# Shaping an antibody interface against PurH

The starting design is an antibody Fv, a VH domain paired with a VL domain, and the prediction cannot place it reliably on its target. That target is a sequence from the bacterial bifunctional purine biosynthesis protein PurH.

Target sequence: MEALIYAWKAVSVLKSNAIAIAKKDSVLGLGCGQTSRIDAVQLALWKAKKFGHDLTDSVCASDGFFPFRDCIDTLAKNGISAIIQPGGSKNDAECISACNELNIAMVFTGFRHFKH

Starting design: VH: EVQLQESGPSLVKPSQTLSLTCSVTGDSVSDDEWSWIRKFPGNKLEYMGYINDDGGTNYHPSLKSRISITRDTSKNQHYLQLSSVTTEDTATYYCANLPLYYWGEGTLVTVSA VL: DIVLTQSPATLSVTPGDSVSLSCRASQSVDFNLHWYQQKSHESPRLLIKYADYRVSGIPSRFSGSGSGTDFTLSINSVETEDFGMYFCQQHFIGTYTFGGGTKLEIK

Computed backbone of the complex, before any changes:
């Protein structure tokens, strides 16, 4: 929970679409300014790996809702264990199902942080 | 269940604009991201581009000067326009969601004088 | 620009044979490589996502492996309904490309 709140605060100051990968008190990767949510996810993961971070049991924050489960699938493949996002997609149920399949904790905030 | 269906003319003359419609059921066009893909004779697939839930677009660089992907949320449709077509644009055109999990049936468009 | 090269272009087999199809990327796509099947007169069907996640409803005889630049789709004991085209596809940081395909045909 502490890492999720930390990551959530980090995305609040980024240009949309924005993703932060973090652990308790460190940001491991950021992706922002991307046209699609999945591209921002991939950029954040790529940057974290480029700097040699171990992403096992890291958390992910998103400033907007995930439009489909593909973001969750790629986060799981990279060792992410928890997600915080606004929610509000028609596909929220699909994303919940993906998290259950992949043993990922997920929290919906109900608030979006869009910076343009 | 999400279903997609392409529609539009099957024959287009060279130099004209190819215009196709994708009708979506089981999802809202404004809540998701939508792609166009084409399959050439000889079984080569080309990703053409997408429109996101905010109306932003991303196009294949080779098509960027000729392609437009738009949407009408009130009709729950999204559209492909490809200008200045040649016979080399003859292909089966598919609409899909962005991660390419749900595909339309495809529509063959022939560009011929 | 990321090029996906599939080999072989055609693979002729007898039902019951086991096969491997190759997809090689010109640069690393990490795990962002997906496999599709397309039979005659049908739309492509997703088989494997993110290199090795088999999609729900896909028979267990299909499996995927690899990461980075080298990927394999394996079909253990080919069945008659498996004949058709197989494509790999990547989407990595705003790029989306397909491989040239492998035709799986009856010997």
């Amino acid at each position: 929970m502490e890492a999720l709140i930390y990551a959530w605060k980090a995305v609040s100051v980024l240009k949309s679409n924005a993703i932060a990968i973090a652990k308790k008190d460190s940001v491991l990767g950021l992706g922002c300014g991307q046209t699609s949510r999945i591209d921002a996810v991939q950029l954040a993961l790529w940057k974290a790996k480029k700097f040699g971070h171990d992403l096992t049991d890291s958390v992910c924050a998103s400033d907007g809702f995930f439009p489909f489960r593909d973001c969750i699938d790629t986060l799981a493949k990279n060792g992410i264990s928890a997600i915080i996002q606004p929610g509000g997609s028609k596909n929220d149920a699909e994303c919940i199902s993906a998290c259950n399949e992949l043993n990922i904790a997920m929290v919906f905030t109900g608030f979006r942080h869009f910076k343009h | 269940e999400v279903q997609l269906q392409e529609s539009g003319p099957s024959l287009v003359k060279p130099s004209q604009t190819l215009s196709l419609t994708c009708s979506v059921t089981g999802d809202s066009v404004s809540d998701d991201e939508w792609s166009w893909i084409r399959k050439f004779p000889g079984n080569k697939l080309e990703y053409m581009g997408y429109i996101n839930d905010d109306g932003g677009t991303n196009y294949h660089p080779s098509l960027k000067s000729r392609i437009s992907i738009t949407r009408d949320t009130s009709k729950n449709q999204h559209y492909l326009q490809l200008s200045s077509v040649t016979t080399e644009d003859t292909a089966t055109y598919y609409c899909a969601n962005l991660p390419l999990y749900y595909w339309g049936e495809g529509t063959l468009v022939t560009v011929s004088a | 620009d990321i090029v996906l090269t599939q080999s072989p272009a055609t693979l002729s087999v007898t039902p019951g044979d086991s096969v491997s199809l190759s997809c090689r990327a010109s640069q690393s796509v990490d795990f962002n490589l997906h496999w599709y099947q397309q039979k005659s007169h049908e739309s492509p069907r997703l088989l494997i996502k993110y290199a090795d996640y088999r999609v729900s409803g896909i028979p267990s005889r299909f499996s995927g492996s690899g990461s980075g630049t080298d990927f394999t789709l394996s079909i253990n004991s080919v069945e008659t309904e498996d004949f058709g085209m197989y494509f790999c596809q990547q989407h990595f940081i705003g790029t989306y490309t397909f491989g040239g395909g492998t035709k799986l045909e009856i010997k």

Every structure and outcome here comes from computation, with no affinity measured. Residues are numbered sequentially along each chain, not by an antibody convention. Each candidate is built from and compared with the baseline, the best design so far.

## CDR-L3 and the neighbouring loops

Problem: VL H91N/F92Y puts a smaller amide in place of histidine and adds a hydroxyl to the next ring in CDR-L3. Neither original residue has dependable contacts. Does the pair help?

Solution: The modelled interface deteriorates, and the baseline stays. The candidate also lacks a reliable pose, so contacts cannot explain the result.

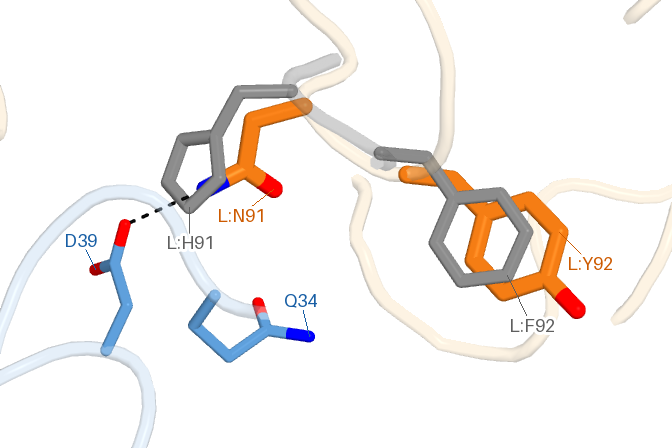
VL H91N/F92Y near target Q34 and D39, with the old binder laid onto the new pose; old side chains are gray, new ones orange and target residues blue. Throughout, dashed lines are the polar contacts of just the one model drawn; some don't hold up in repeat predictions, and the text doesn't count them.

Problem: VH P99Y / VL F31W brings larger aromatic side chains into CDR-H3 and CDR-L1, at positions whose partners are uncertain. What does the added bulk do?

Solution: The modelled interface deteriorates, and both substitutions are dropped. Placement remains uncertain, and neither can be blamed individually.

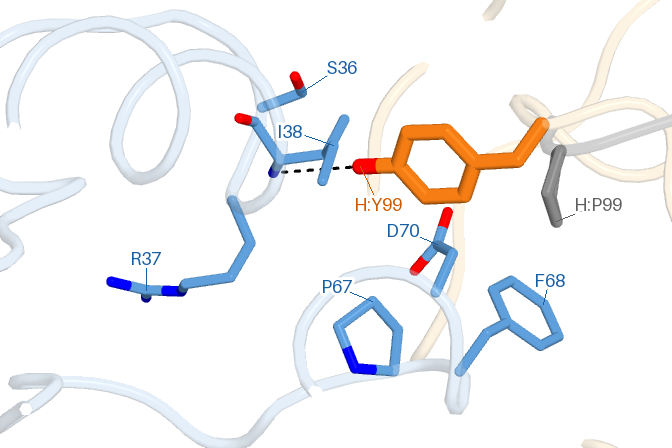
VH P99Y with target S36, R37, I38, P67, F68 and D70.

Problem: VL D52P exchanges a CDR-L2 aspartate, with no assignable contacts, for proline. How does a more constrained backbone fare?

Solution: With proline, the modelled interface deteriorates, so aspartate stays. The substitution removes a charge and a backbone hydrogen-bond donor, but no trustworthy pose shows whether either matters.

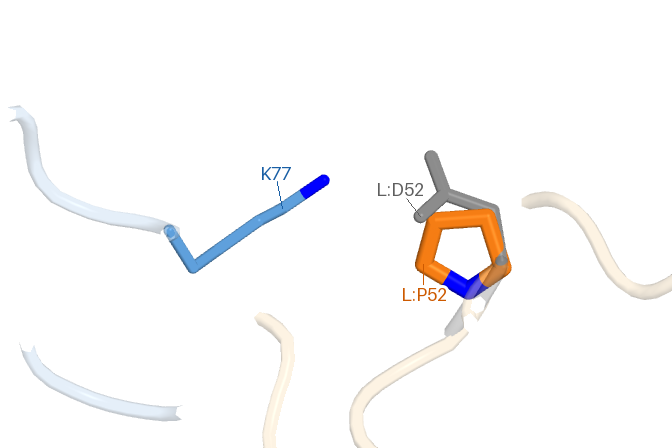
VL D52P with target K77.

Problem: VL I93K turns a hydrophobic CDR-L3 residue, its partners likewise unknown, into a flexible, positively charged one. Is charge useful here?

Solution: The modelled interface deteriorates, and isoleucine is retained. The antibody still has no settled position, leaving the cause open.

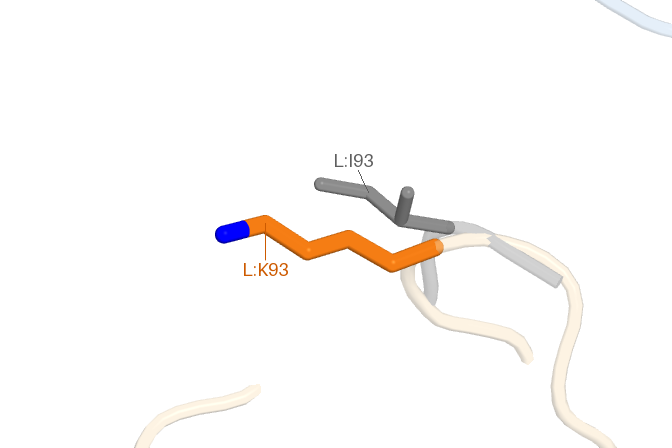
VL I93K, with the old binder laid onto the new pose and no target residue near enough to draw.

## CDR-L2 and CDR-L1

Problem: VL Y50M replaces a CDR-L2 tyrosine that has no dependable contacts. What happens when its rigid ring becomes a flexible, nonpolar chain?

Solution: The modelled interface improves greatly, and this candidate becomes the baseline. The antibody now has a credible pose, with VL M50 against target D73, T74 and K77. Methionine probably adapts to the carbon-rich parts of these helical residues more easily than the broad ring does.

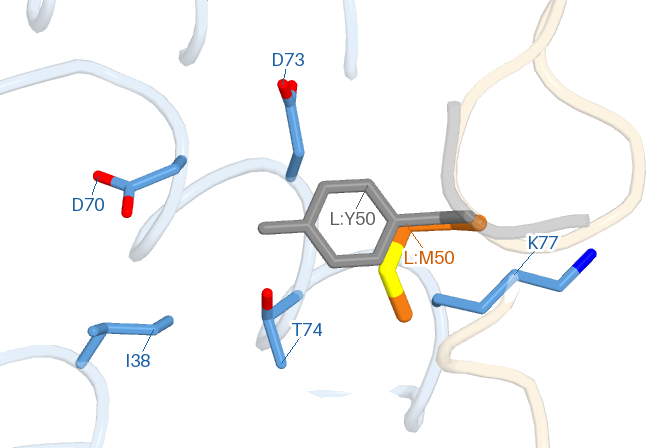
VL Y50M with target I38, D70, D73, T74 and K77.

Problem: VL D30 in CDR-L1 forms a salt bridge with target K49. What follows from VL D30R?

Solution: The modelled interface deteriorates sharply, and aspartate stays. The candidate can no longer be placed reliably. A likely reason is that arginine turns attraction to the target lysine into repulsion, while also demanding more room.

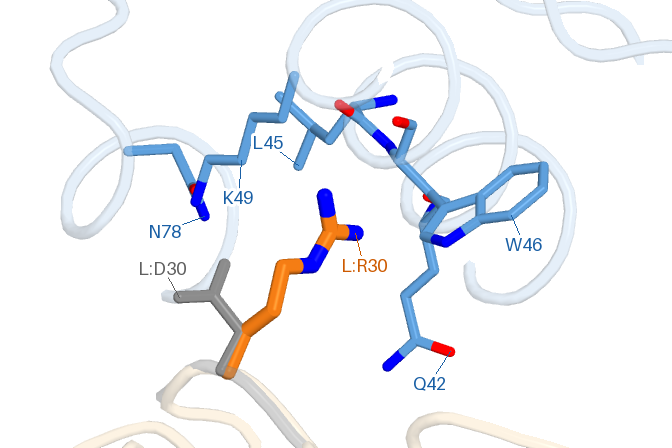
VL D30R, laid onto the earlier design's pose, with target Q42, L45, W46, K49 and N78.

## CDR-H3 and its surroundings

Problem: VH Y102F / VL F92L removes the hydroxyl from a ring resting on target F68 and swaps a ring resting on target W46 for leucine. How does the interface respond?

Solution: The modelled interface is essentially unchanged, and the pair is not kept. VH F102 still meets target F68, suggesting that the hydroxyl is dispensable for that contact. VL L92 only grazes target Q42; either the lost aromatic contact matters little or the substitutions offset each other.

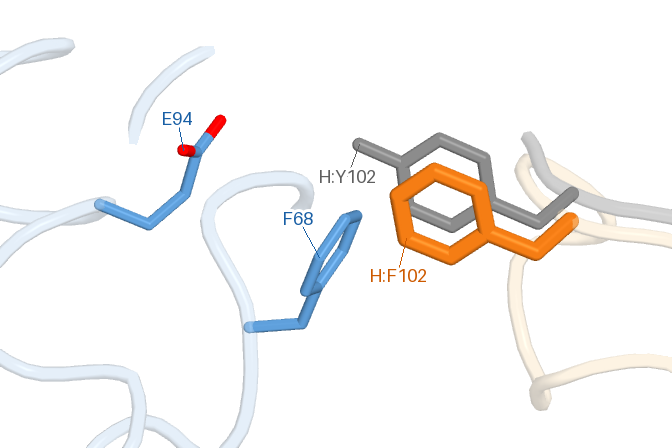
VH Y102F with target F68 and E94.

Problem: VH E33 lies against target P67, and VH P99 against target F68 and D70. What comes of VH E33M/P99V, which removes a charge and a backbone constraint?

Solution: The modelled interface holds level, leaving the baseline in place. Both new residues keep the old partners. Elsewhere, VL Y53 gains contact with target D73, while VH S28 leaves target K90, VH Y101 leaves target F68, and VH D32 loses a hydrogen bond to target N91. These shifts may roughly cancel.

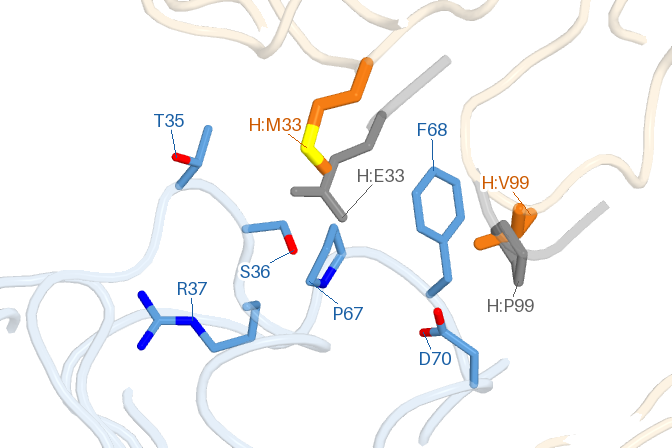
VH E33M/P99V with target T35, S36, R37, P67, F68 and D70.

Problem: VH L98 in CDR-H3 just brushes target S36 and I38. What happens when VH L98G removes its side chain?

Solution: The modelled interface improves, and the substitution joins the baseline. VH G98 makes no lasting target contact, so direct interactions do not explain the gain. Less bulk or a freer backbone may help the loop settle.

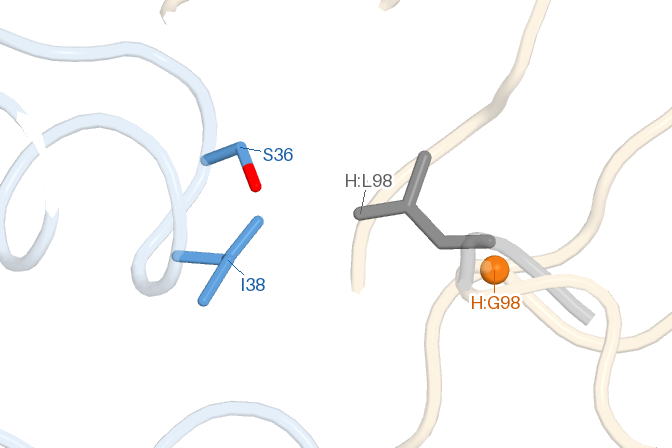
VH L98G with target S36 and I38.

## CDR-H2 and CDR-H1

Problem: VH D54 in CDR-H2 has no consistent target partner. Does VH D54E, which extends the acid by one carbon, make a difference?

Solution: Overall the modelled interface stays about the same, and the baseline stands. VH E54 does reach target R112 to form a salt bridge. The cost of ordering these side chains and displacing their water may absorb the benefit.

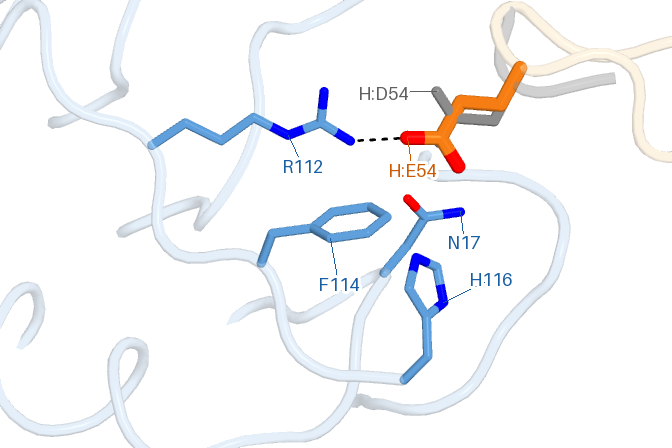
VH D54E with target N17, R112, F114 and H116.

Problem: VH V29N makes a nonpolar CDR-H1 residue polar. The valine has no persistent contact with the target. What is the effect?

Solution: The modelled interface neither improves nor deteriorates appreciably, so valine stays. Asparagine finds no steady partner either. VH S30 gains a hydrogen bond to target K90 and VL Y53 gains contact with target D73, apparently to little net effect.

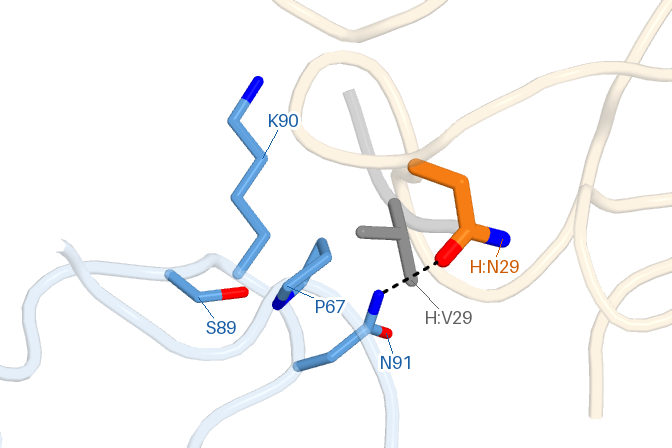
VH V29N with target P67, S89, K90 and N91.

## The light-chain loops and CDR-H1

Problem: VH D27E / VL Y53R lengthens an acid with no steady partner and puts a positive charge in CDR-L2. VL Y53 rests on target K77 and L102 and hydrogen-bonds to the K77 backbone. How does the combination fare?

Solution: The modelled interface deteriorates, and the candidate is set aside. VH E27 hydrogen-bonds to target N91. VL R53 bonds to the backbone of target D73 and lies against target A76 and K77, close to the lysine's positive charge. Meanwhile VH Y101 loses contact with target D70, and VL M50 with target D73. These losses may outweigh the new bonds, though neither substitution is tested alone.

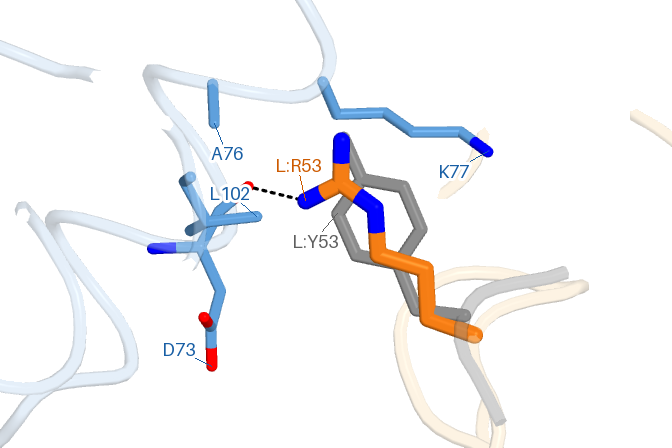
VL Y53R with target D73, A76, K77 and L102.

Problem: VL D52 forms a salt bridge with target K77. What happens when VL D52N keeps its shape but removes its charge?

Solution: There is little change in the modelled interface, and the baseline keeps aspartate. VL N52 hydrogen-bonds to the same lysine, which suggests that a neutral polar partner can suffice.

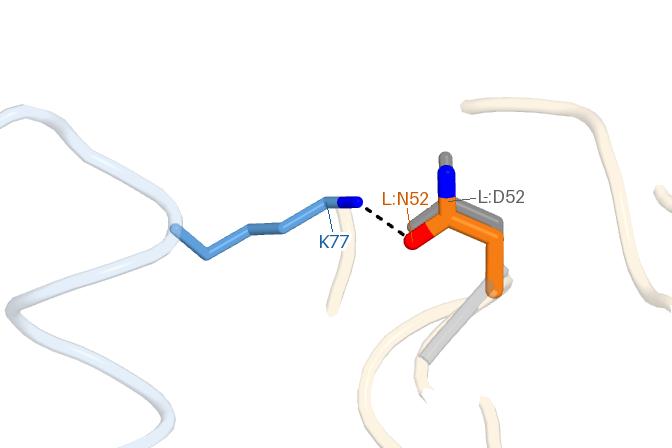
VL D52N with target K77.

Problem: The backbone of VL G94 in CDR-L3 hydrogen-bonds to target D39. What does the added methyl group of VL G94A do?

Solution: The modelled interface deteriorates severely, so glycine remains. VL A94 has no stable target contact. VL H91 also loses its packing against target I38, its hydrogen bond to target D39 and its backbone bond to target Q42. The loop probably needs a conformation or a close approach that alanine hinders.

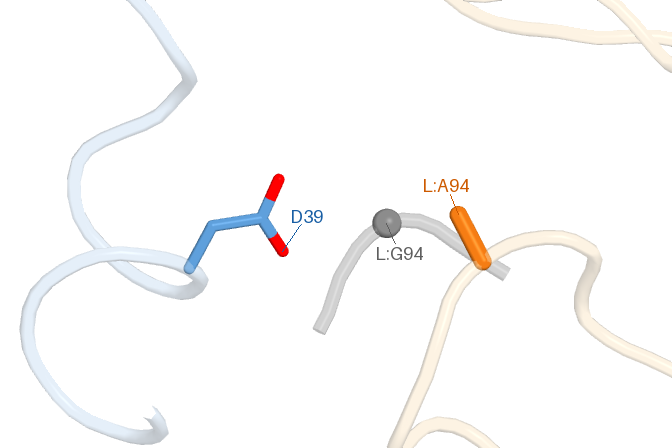
VL G94A with target D39.

Problem: VH D32G / VL Y53R removes a CDR-H1 acid that lightly touches target P67, F68 and N91. It also replaces the tyrosine that meets target K77 and L102 and bonds to the K77 backbone. Where does this pairing lead?

Solution: The modelled interface improves, and both substitutions enter the baseline. VH G32 skims target P67 and F68. VL R53 bonds to the backbone of target D73 and lies against target K77 despite their like charges.

VH W34 and N97 now meet target F68 as VH Y101 leaves it, and VH Y50 trades packing against target T35 and S36 for a hydrogen bond to T35. Glycine may let the heavy chain resettle around the target ring. Since VL Y53R also appears in a poorer candidate, its companion substitution seems to matter, but the individual contributions remain unresolved.

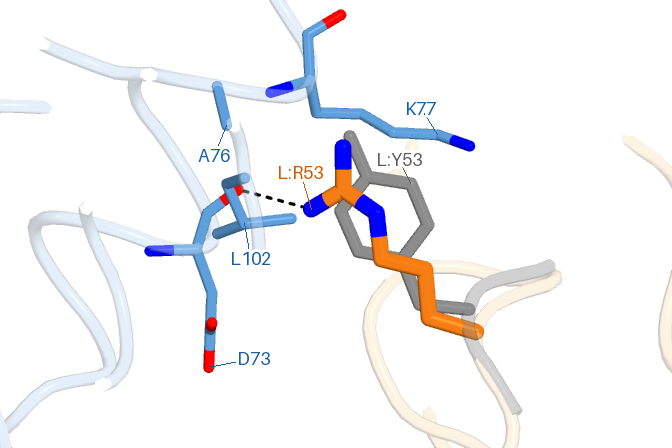
VL Y53R with target D73, A76, K77 and L102.

## The interface as a whole

The best design carries VH D32G/L98G and VL Y50M/Y53R. Its modelled interface is greatly improved over the start and is predicted with confidence.

Final design: VH: EVQLQESGPSLVKPSQTLSLTCSVTGDSVSDGEWSWIRKFPGNKLEYMGYINDDGGTNYHPSLKSRISITRDTSKNQHYLQLSSVTTEDTATYYCANGPLYYWGEGTLVTVSA VL: DIVLTQSPATLSVTPGDSVSLSCRASQSVDFNLHWYQQKSHESPRLLIKMADRRVSGIPSRFSGSGSGTDFTLSINSVETEDFGMYFCQQHFIGTYTFGGGTKLEIK

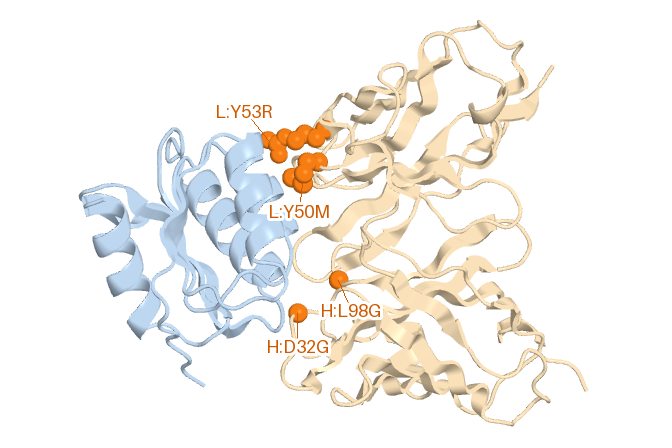
The whole final complex, with the target pale blue, the binder pale orange and side chains that differ from the start as orange spheres.

Along the target helix bearing D73, T74 and K77, the predictions favor flexible, nonpolar methionine over tyrosine at VL 50. Polar partners surround it: VL K49 forms a salt bridge with target D73, and either aspartate or asparagine at VL 52 serves target K77. Arginine at VL 53 is supported only together with VH D32G.

Along the target helix bearing D39, Q42, W46 and K49, they favor an acid at VL 30 and glycine at VL 94. VL H91 supplies hydrogen bonds here, while VL F92 and I93 provide hydrophobic cover for target W46.

Around target F68, VH W34, N97 and P99 provide the packing, with VH Y101 against target R69 and D70. The favored design has glycines at VH 98 and 32, where larger side chains made only glancing contact.

The predictions argue most strongly against a positive charge facing target K49 and against even a methyl group at VL 94. An extra salt bridge to target R112 brings no clear predicted gain, so the priority is to preserve the light chain's fit to the helices and leave the heavy-chain loops room to settle.